# Substitutions in an antibody Fv against a FliG C-terminal domain-containing protein

The target is the flagellar motor switch protein FliG C-terminal domain-containing protein from Nostocales.

Target sequence: MVDSELLIGLSLDELGALAESALSPKNQKALDDLLIKNSANLLSNEETETLDTILAQVDQINIIKTRARYTLNIFQNKQQIA

Starting Fv, VH then VL, each numbered sequentially from its first residue: VH: EVQLQQSGPELVKPGASVKMSCKASGYTFTTYAMHWVKQKPGQGLEWIGYIYPQLNLIKYNEKFKGKATLTSDKSSSTAYMELSSLTSEDSAVYYCARRPPVFYWGQGTLVTVSA VL: DIVMTQSPATLSVTPGDRVSLSCRASQSIGNYLHWYRQKSHESPRLLIKYASELESGIPSRFSGSGSGSDFTLSINSVEPEDVGVYYCQNFKRTPLTFGSGTKLEIK

Every structure and every binding outcome described here was computed by a structure prediction model; none was measured in a laboratory.

## VH Leu57Ile

This candidate carried one substitution in CDR-H2, Leu57Ile, and was expected to be a much weaker binder than the baseline, here the starting design. Leu57 had sat against target Leu35, Asn38 and Leu55. With Ile57, the model gave no placement reliable enough to read contacts from. Both side chains are greasy and equal in size, so lost hydrophobicity cannot be the reason; the different branching may matter, though the contacts don't show it. The baseline was unchanged.

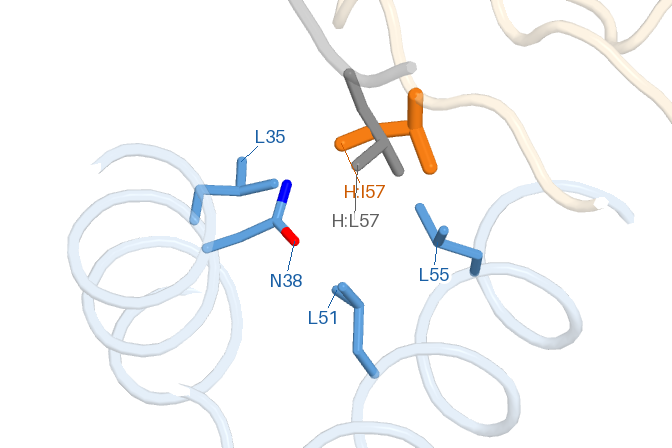
Close-up of VH Leu57Ile with target Leu35, Asn38, Leu51 and Leu55; the old side chain is gray, the new one orange and the target's residues blue. Only one of the repeated predictions is pictured each time, with dashes for its possible hydrogen bonds; a bond that most other predictions lack is treated as absent in the text.

## VH Pro100Lys

Pro100Lys, in CDR-H3, was predicted to be harmful. The original proline had rested against target Asp59 and Ile63. Lys100 had no dependable modelled position, so its new contacts are unknown. A nearby acid might seem to invite a lysine, but a long, charged side chain probably suited the greasy surface of Ile63 poorly. The starting design remained the baseline.

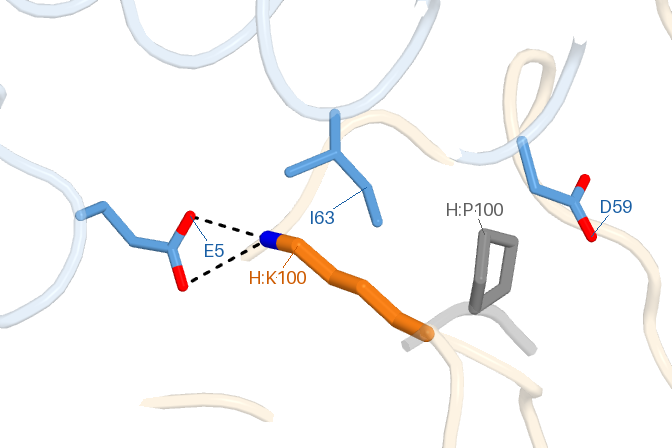
Close-up of VH Pro100Lys with target Glu5, Asp59 and Ile63.

## VH Tyr52Trp

With Tyr52Trp in CDR-H2, predicted affinity was higher than the baseline's. Tyr52 had leaned on target Leu55 and hydrogen-bonded to target Asp59. Trp52 gave up that hydrogen bond but kept Leu55 and added packing against Val58 and Asp59. A likely reason is that the larger aromatic surface covered more of the target, enough to offset the lost polar contact. This candidate became the new baseline.

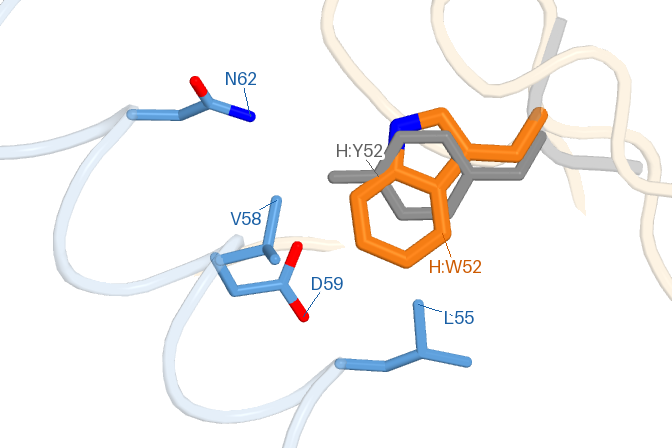
Close-up of VH Tyr52Trp with target Leu55, Val58, Asp59 and Asn62.

## VH Ile58Thr, VL Tyr50Met and VL Lys92Asp

This candidate combined Ile58Thr in CDR-H2, Tyr50Met in CDR-L2 and Lys92Asp in CDR-L3. It came out far behind in the prediction. Beforehand, VH Ile58 had only slight contact with target Asn38, VL Tyr50 hydrogen-bonded to target Gln60, and VL Lys92 sat at the edge of target Asp52. None of the three replacements could be placed with confidence. Methionine cannot replace tyrosine's side-chain hydrogen bond, and an aspartate near Asp52 puts like charges together; either could have hurt, but the shares cannot be separated. The Trp52 design stayed the baseline.

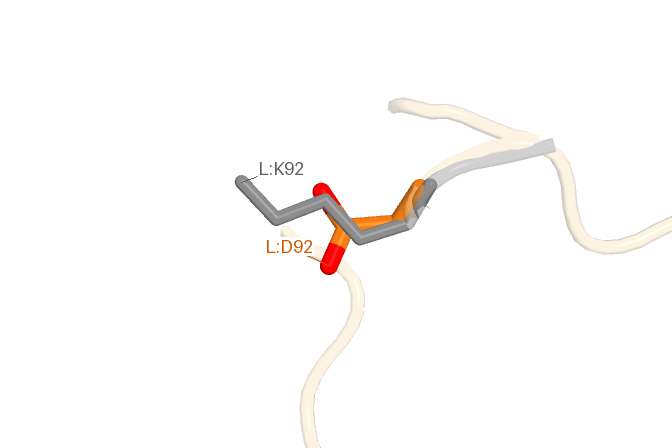
Close-up of VL Lys92Asp, the variant laid onto the earlier design's pose, with no target residue close enough to be drawn.

## VH Leu57Glu

Leu57Glu put an acid in the middle of CDR-H2, and predicted affinity fell sharply. In the baseline, Leu57 lay against target Leu35 and Leu55. The model offered no trustworthy arrangement for Glu57. The probable problem is simple: a negative charge had replaced a greasy side chain facing two leucines. The substitution was dropped.

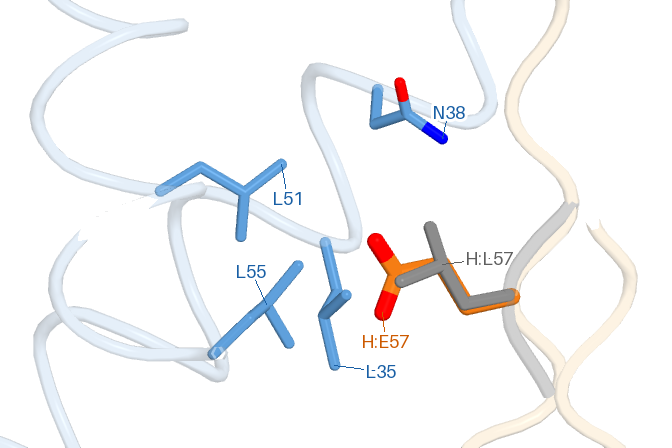
Close-up of VH Leu57Glu, the variant laid onto the earlier design's pose, with target Leu35, Asn38, Leu51 and Leu55.

## VL Arg93Lys

Arg93Lys, in CDR-L3, was predicted to be harmless, with affinity about level with the baseline. Arg93 had packed against target Glu49 and Asp52. Lys93 held both contacts and formed a salt bridge with Glu49, while VH Lys65 elsewhere lost its hydrogen bond to target Asn41. Keeping the positive charge beside two acids probably explains why so little changed. With no clear gain, the baseline stayed as it was.

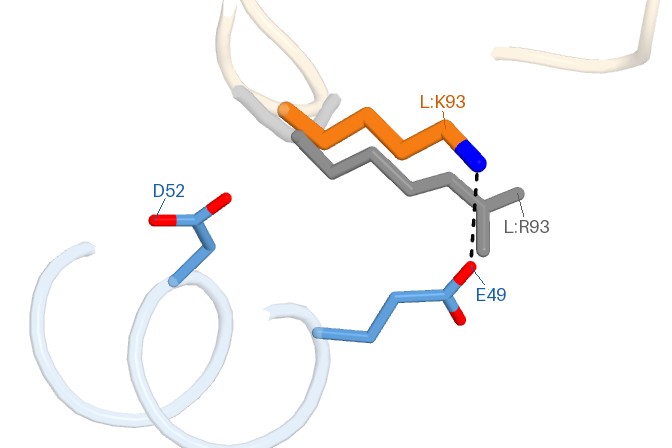
Close-up of VL Arg93Lys with target Glu49 and Asp52.

## VH Tyr50Gly

Tyr50Gly, in CDR-H2, was expected to be a weaker binder. Tyr50 itself had made only marginal contact with target Leu55, and Gly50 made no steady contact at all. The larger changes were elsewhere: VH Trp52 no longer packed against target Val58 and Asp59, and VH Lys65 lost its hydrogen bond to Asn41. Removing the whole side chain may have disturbed the neighboring Trp52, an indirect effect. Tyr50 was retained.

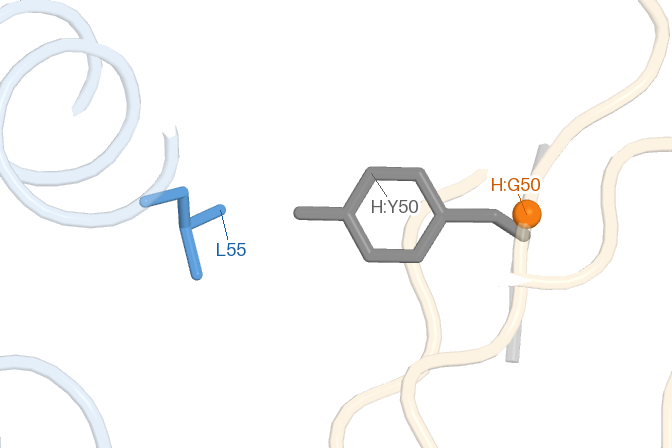
Close-up of VH Tyr50Gly with target Leu55.

## VL Thr94Ser

For Thr94Ser in CDR-L3, predicted affinity barely moved. Thr94 had touched target Asp52 in three ways: a backbone hydrogen bond, a side-chain hydrogen bond and packing. Ser94 kept only the backbone hydrogen bond, and VH Lys65 again lost its bond to Asn41. The surviving backbone contact, which does not depend on the side chain, may have been enough to hold this spot. The baseline did not change.

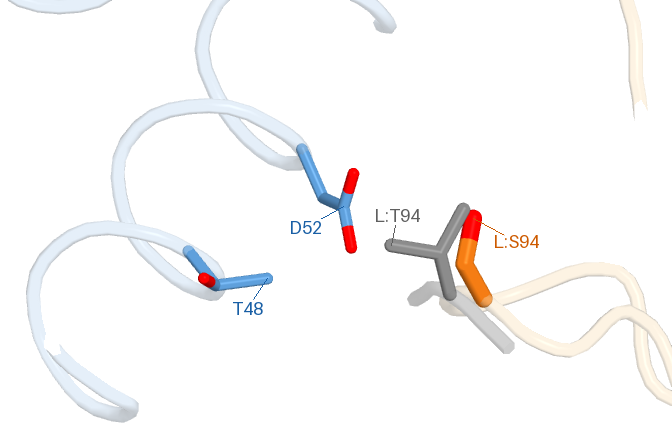
Close-up of VL Thr94Ser with target Thr48 and Asp52.

## VH Leu57Tyr, VH Ile58Leu and VL Arg93Gly

Leu57Tyr and Ile58Leu in CDR-H2 were joined here by Arg93Gly in CDR-L3, and the combination was predicted to be harmful. Tyr57 actually reached more of the target than Leu57 had, lying against Leu35, Asn38, Leu51 and Leu55. Leu58, however, lost the faint contact with Asn38, and Gly93 lost the packing against Glu49 and Asp52. VL Thr94 also let go of its backbone hydrogen bond to Asp52 and its packing there, and VH Lys65 lost Asn41. The losses around the target's acids may have outweighed the gain at position 57, but the three effects cannot be told apart. The baseline held.

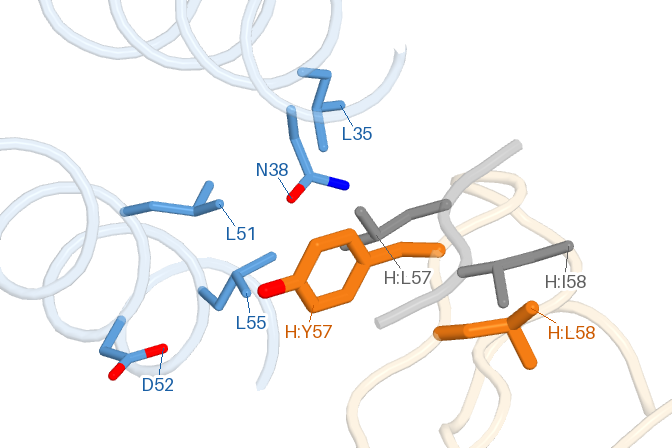
Close-up of VH Leu57Tyr and VH Ile58Leu with target Leu35, Asn38, Leu51, Asp52 and Leu55.

## VH Tyr32Phe, VH Leu57Pro and VL Thr94Tyr

This candidate changed three loops at once: Tyr32Phe in CDR-H1, Leu57Pro in CDR-H2 and Thr94Tyr in CDR-L3. It was expected to be a far weaker binder. Tyr32 had packed against target Asn62 and hydrogen-bonded to target Thr66, Leu57 had covered Leu35 and Leu55, and Thr94 had held Asp52. No replacement had a reliable modelled position. Phenylalanine lacks the hydroxyl needed for the side-chain bond to Thr66, which may have contributed, but the blame cannot be divided. All three original residues stayed.

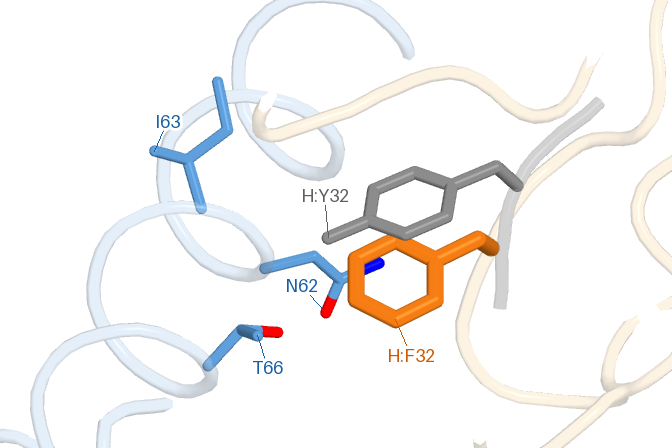
Close-up of VH Tyr32Phe with target Asn62, Ile63 and Thr66.

## VH Thr31Asn

With Thr31Asn in CDR-H1, predicted affinity was lower. Thr31 had both packed against target Asn62 and hydrogen-bonded to it through its backbone. Asn31 kept the backbone bond but lost the packing, even as VH Arg99 gained contact with target Asp59. Asparagine is more polar than threonine and lacks its methyl group, which perhaps made for a poorer fit. Thr31 remained in the baseline.

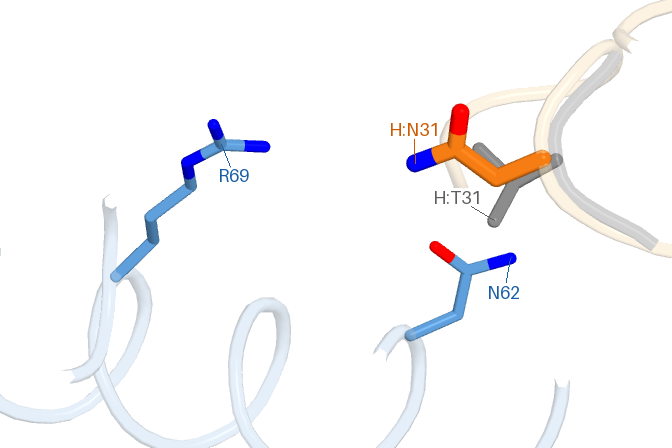
Close-up of VH Thr31Asn with target Asn62 and Arg69.

## VH Pro101Gly, VH Val102Ala and VL Tyr32Phe

Pro101Gly and Val102Ala in CDR-H3 were combined with Tyr32Phe in CDR-L1, and the candidate came out ahead in the prediction. Pro101 had packed against target Ile63; Gly101 instead made a backbone hydrogen bond to target Asp59. Position 102 had no steady target contact before or after. VL Phe32 now packed against target Ala56, where Tyr32 had made only light contact. VH Arg99 also reached Asp59, while VH Trp52 withdrew from it. The new contacts from Gly101 and Phe32 are both plausible contributors, but neither was isolated. All three substitutions entered the new baseline.

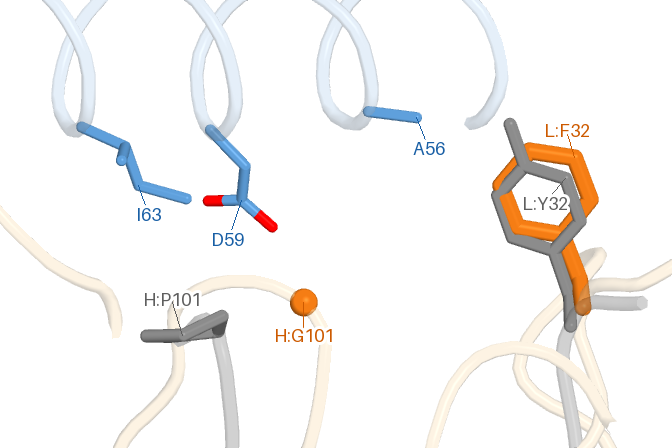
Close-up of VH Pro101Gly and VL Tyr32Phe with target Ala56, Asp59 and Ile63.

## VL Arg93Asn

Arg93Asn was predicted to make almost no difference. In this baseline, Arg93 packed against target Glu49 and Asp52 and formed a salt bridge with Glu49. The shorter, uncharged Asn93 only grazed both acids. That lost charge pairing would suggest a penalty, yet none was predicted, so the visible contacts do not explain the result. Arg93 stayed in place.

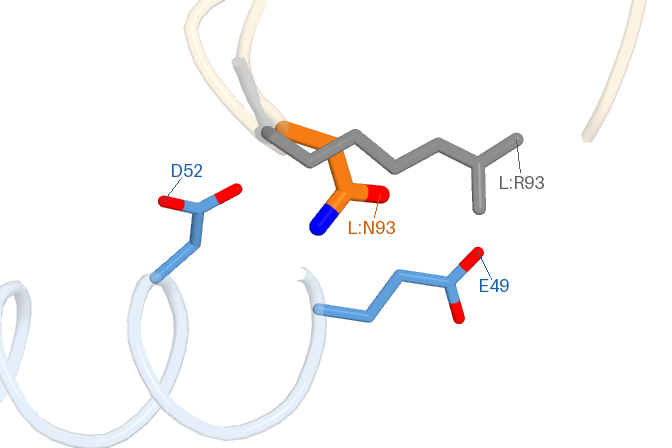
Close-up of VL Arg93Asn with target Glu49 and Asp52.

## VH Tyr50Asp

Tyr50Asp returned to the CDR-H2 position already tested with glycine, and this time predicted affinity rose. Asp50 had no steady contact with the target, having lost Tyr50's light touch on Leu55. VH Trp52 also lost its packing against Val58, but VH Lys59 gained a salt bridge with target Asp52. That new charge pairing may have helped, though how Asp50 brought it about is not evident from the contacts. This candidate became the baseline.

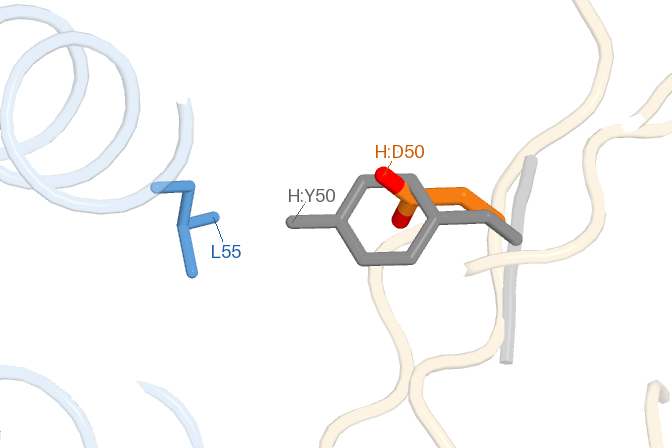
Close-up of VH Tyr50Asp with target Leu55.

## VH Tyr32Thr

Tyr32Thr, in CDR-H1, was expected to be a weaker binder. Tyr32 had lain against target Asn62 and Ile63, whereas Thr32 made only a glancing contact with Asn62. The likely cause was size: threonine is too small to replace the aromatic ring's coverage. The Asp50 design remained the baseline.

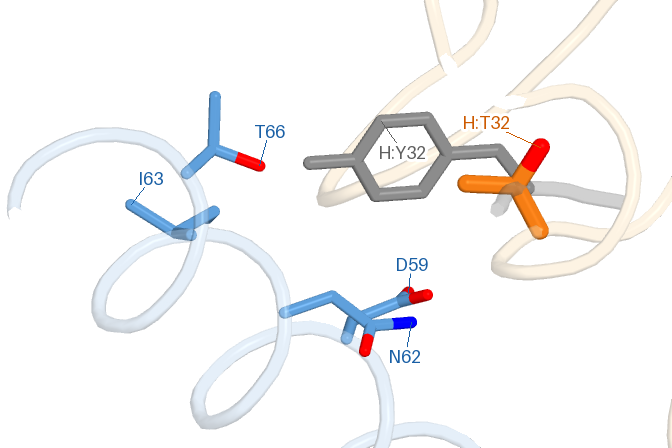
Close-up of VH Tyr32Thr with target Asp59, Asn62, Ile63 and Thr66.

## VH Pro100Ala

Pro100Ala, in CDR-H3, was predicted to be helpful. Pro100 had packed against target Asp59 and Ile63; Ala100 kept only Ile63. Meanwhile, VH Tyr32 regained a hydrogen bond to target Thr66. A small, nonpolar residue seems to have preserved the greasy contact, and the bond from Tyr32 may have added to it. Ala100 was carried forward in a new baseline.

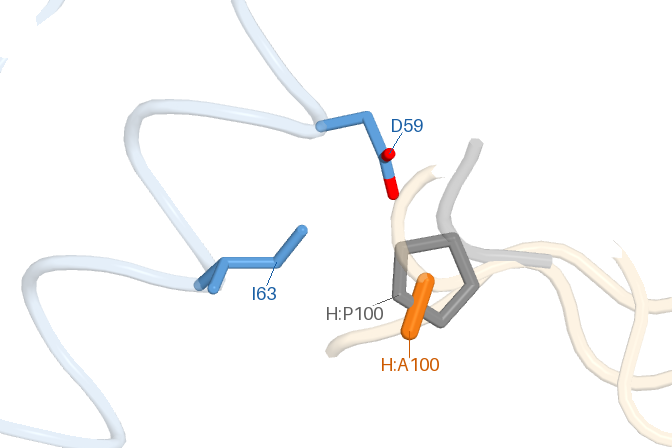
Close-up of VH Pro100Ala with target Asp59 and Ile63.

## VH Leu57Met

For Leu57Met in CDR-H2, the prediction put the candidate level with the baseline. Leu57 had packed against target Leu35, Asn38 and Leu55, and Met57 kept the two leucines while losing Asn38. Methionine is also greasy and similar in size, which probably let it stand in for leucine. Without an advantage, it was not adopted.

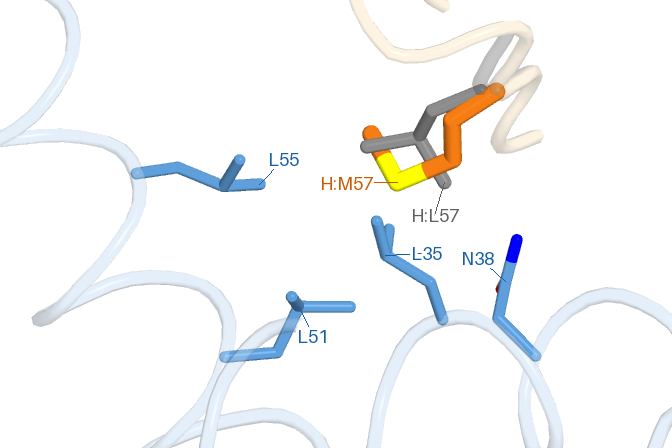
Close-up of VH Leu57Met with target Leu35, Asn38, Leu51 and Leu55.

## VH Gly101Val

Gly101Val, in CDR-H3, was predicted to be severely harmful. Gly101's backbone hydrogen bond to target Asp59 disappeared, and Val101 packed against Ile63 instead. VH Tyr32 also gained contact with Ile63, and in VL the salt bridge to target Glu49 passed from Arg93 to Lys92. Valine's added bulk may have been incompatible with the backbone bond to Asp59, a loss the extra greasy contact did not offset. Gly101 was kept.

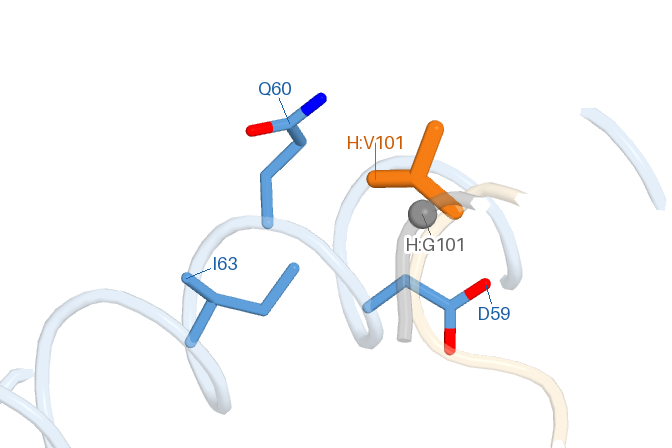
Close-up of VH Gly101Val with target Asp59, Gln60 and Ile63.

## The final design

The overall best was the Pro100Ala candidate, which also carried VH Tyr52Trp, Pro101Gly, Val102Ala and Tyr50Asp, and VL Tyr32Phe. Its predicted affinity was much higher than the starting design's.

Final Fv, VH then VL: VH: EVQLQQSGPELVKPGASVKMSCKASGYTFTTYAMHWVKQKPGQGLEWIGDIWPQLNLIKYNEKFKGKATLTSDKSSSTAYMELSSLTSEDSAVYYCARRAGAFYWGQGTLVTVSA VL: DIVMTQSPATLSVTPGDRVSLSCRASQSIGNFLHWYRQKSHESPRLLIKYASELESGIPSRFSGSGSGSDFTLSINSVEPEDVGVYYCQNFKRTPLTFGSGTKLEIK

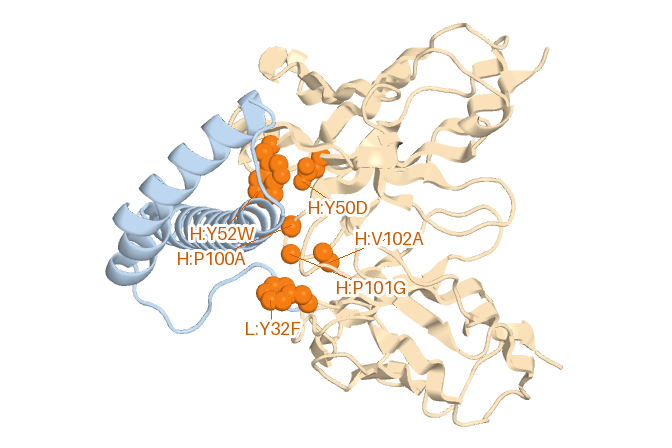
The whole final complex, with the target pale blue, the binder pale orange and the side chains that differ from the start shown as orange spheres.

## What this target wants from a binder

The predictions favored a greasy CDR-H2 facing target Leu35 and Leu55. At VH 57, leucine or methionine served well, while isoleucine and glutamate were strongly disfavored; tyrosine and proline appeared only in losing combinations. At VH 52, the broad aromatic surface of tryptophan was preferred to tyrosine. VH 50 was better as aspartate than tyrosine, whereas glycine did worse in an earlier baseline, for reasons the contacts leave open.

Around target Asn62, Ile63 and Thr66, the predictions favored keeping VH Thr31 and the aromatic Tyr32. In CDR-H3, they favored a small, nonpolar residue at VH 100, not lysine. Glycine at VH 101 arrived in a winning combination, and valine there was then strongly disfavored, so bulk at that spot is best avoided.

Target Glu49, Asp52 and Asp59 make an acidic stretch, and in the final model VH Arg99 and VL Arg93 formed salt bridges with Asp59 and Glu49. Still, VL 93 tolerated lysine and even asparagine, so its charge looks useful but not essential. VL 94 accepted threonine or serine, both compatible with a backbone hydrogen bond to Asp52. Adding an acid near Asp52, as at VL 92, looks risky, although that substitution was tested only alongside others.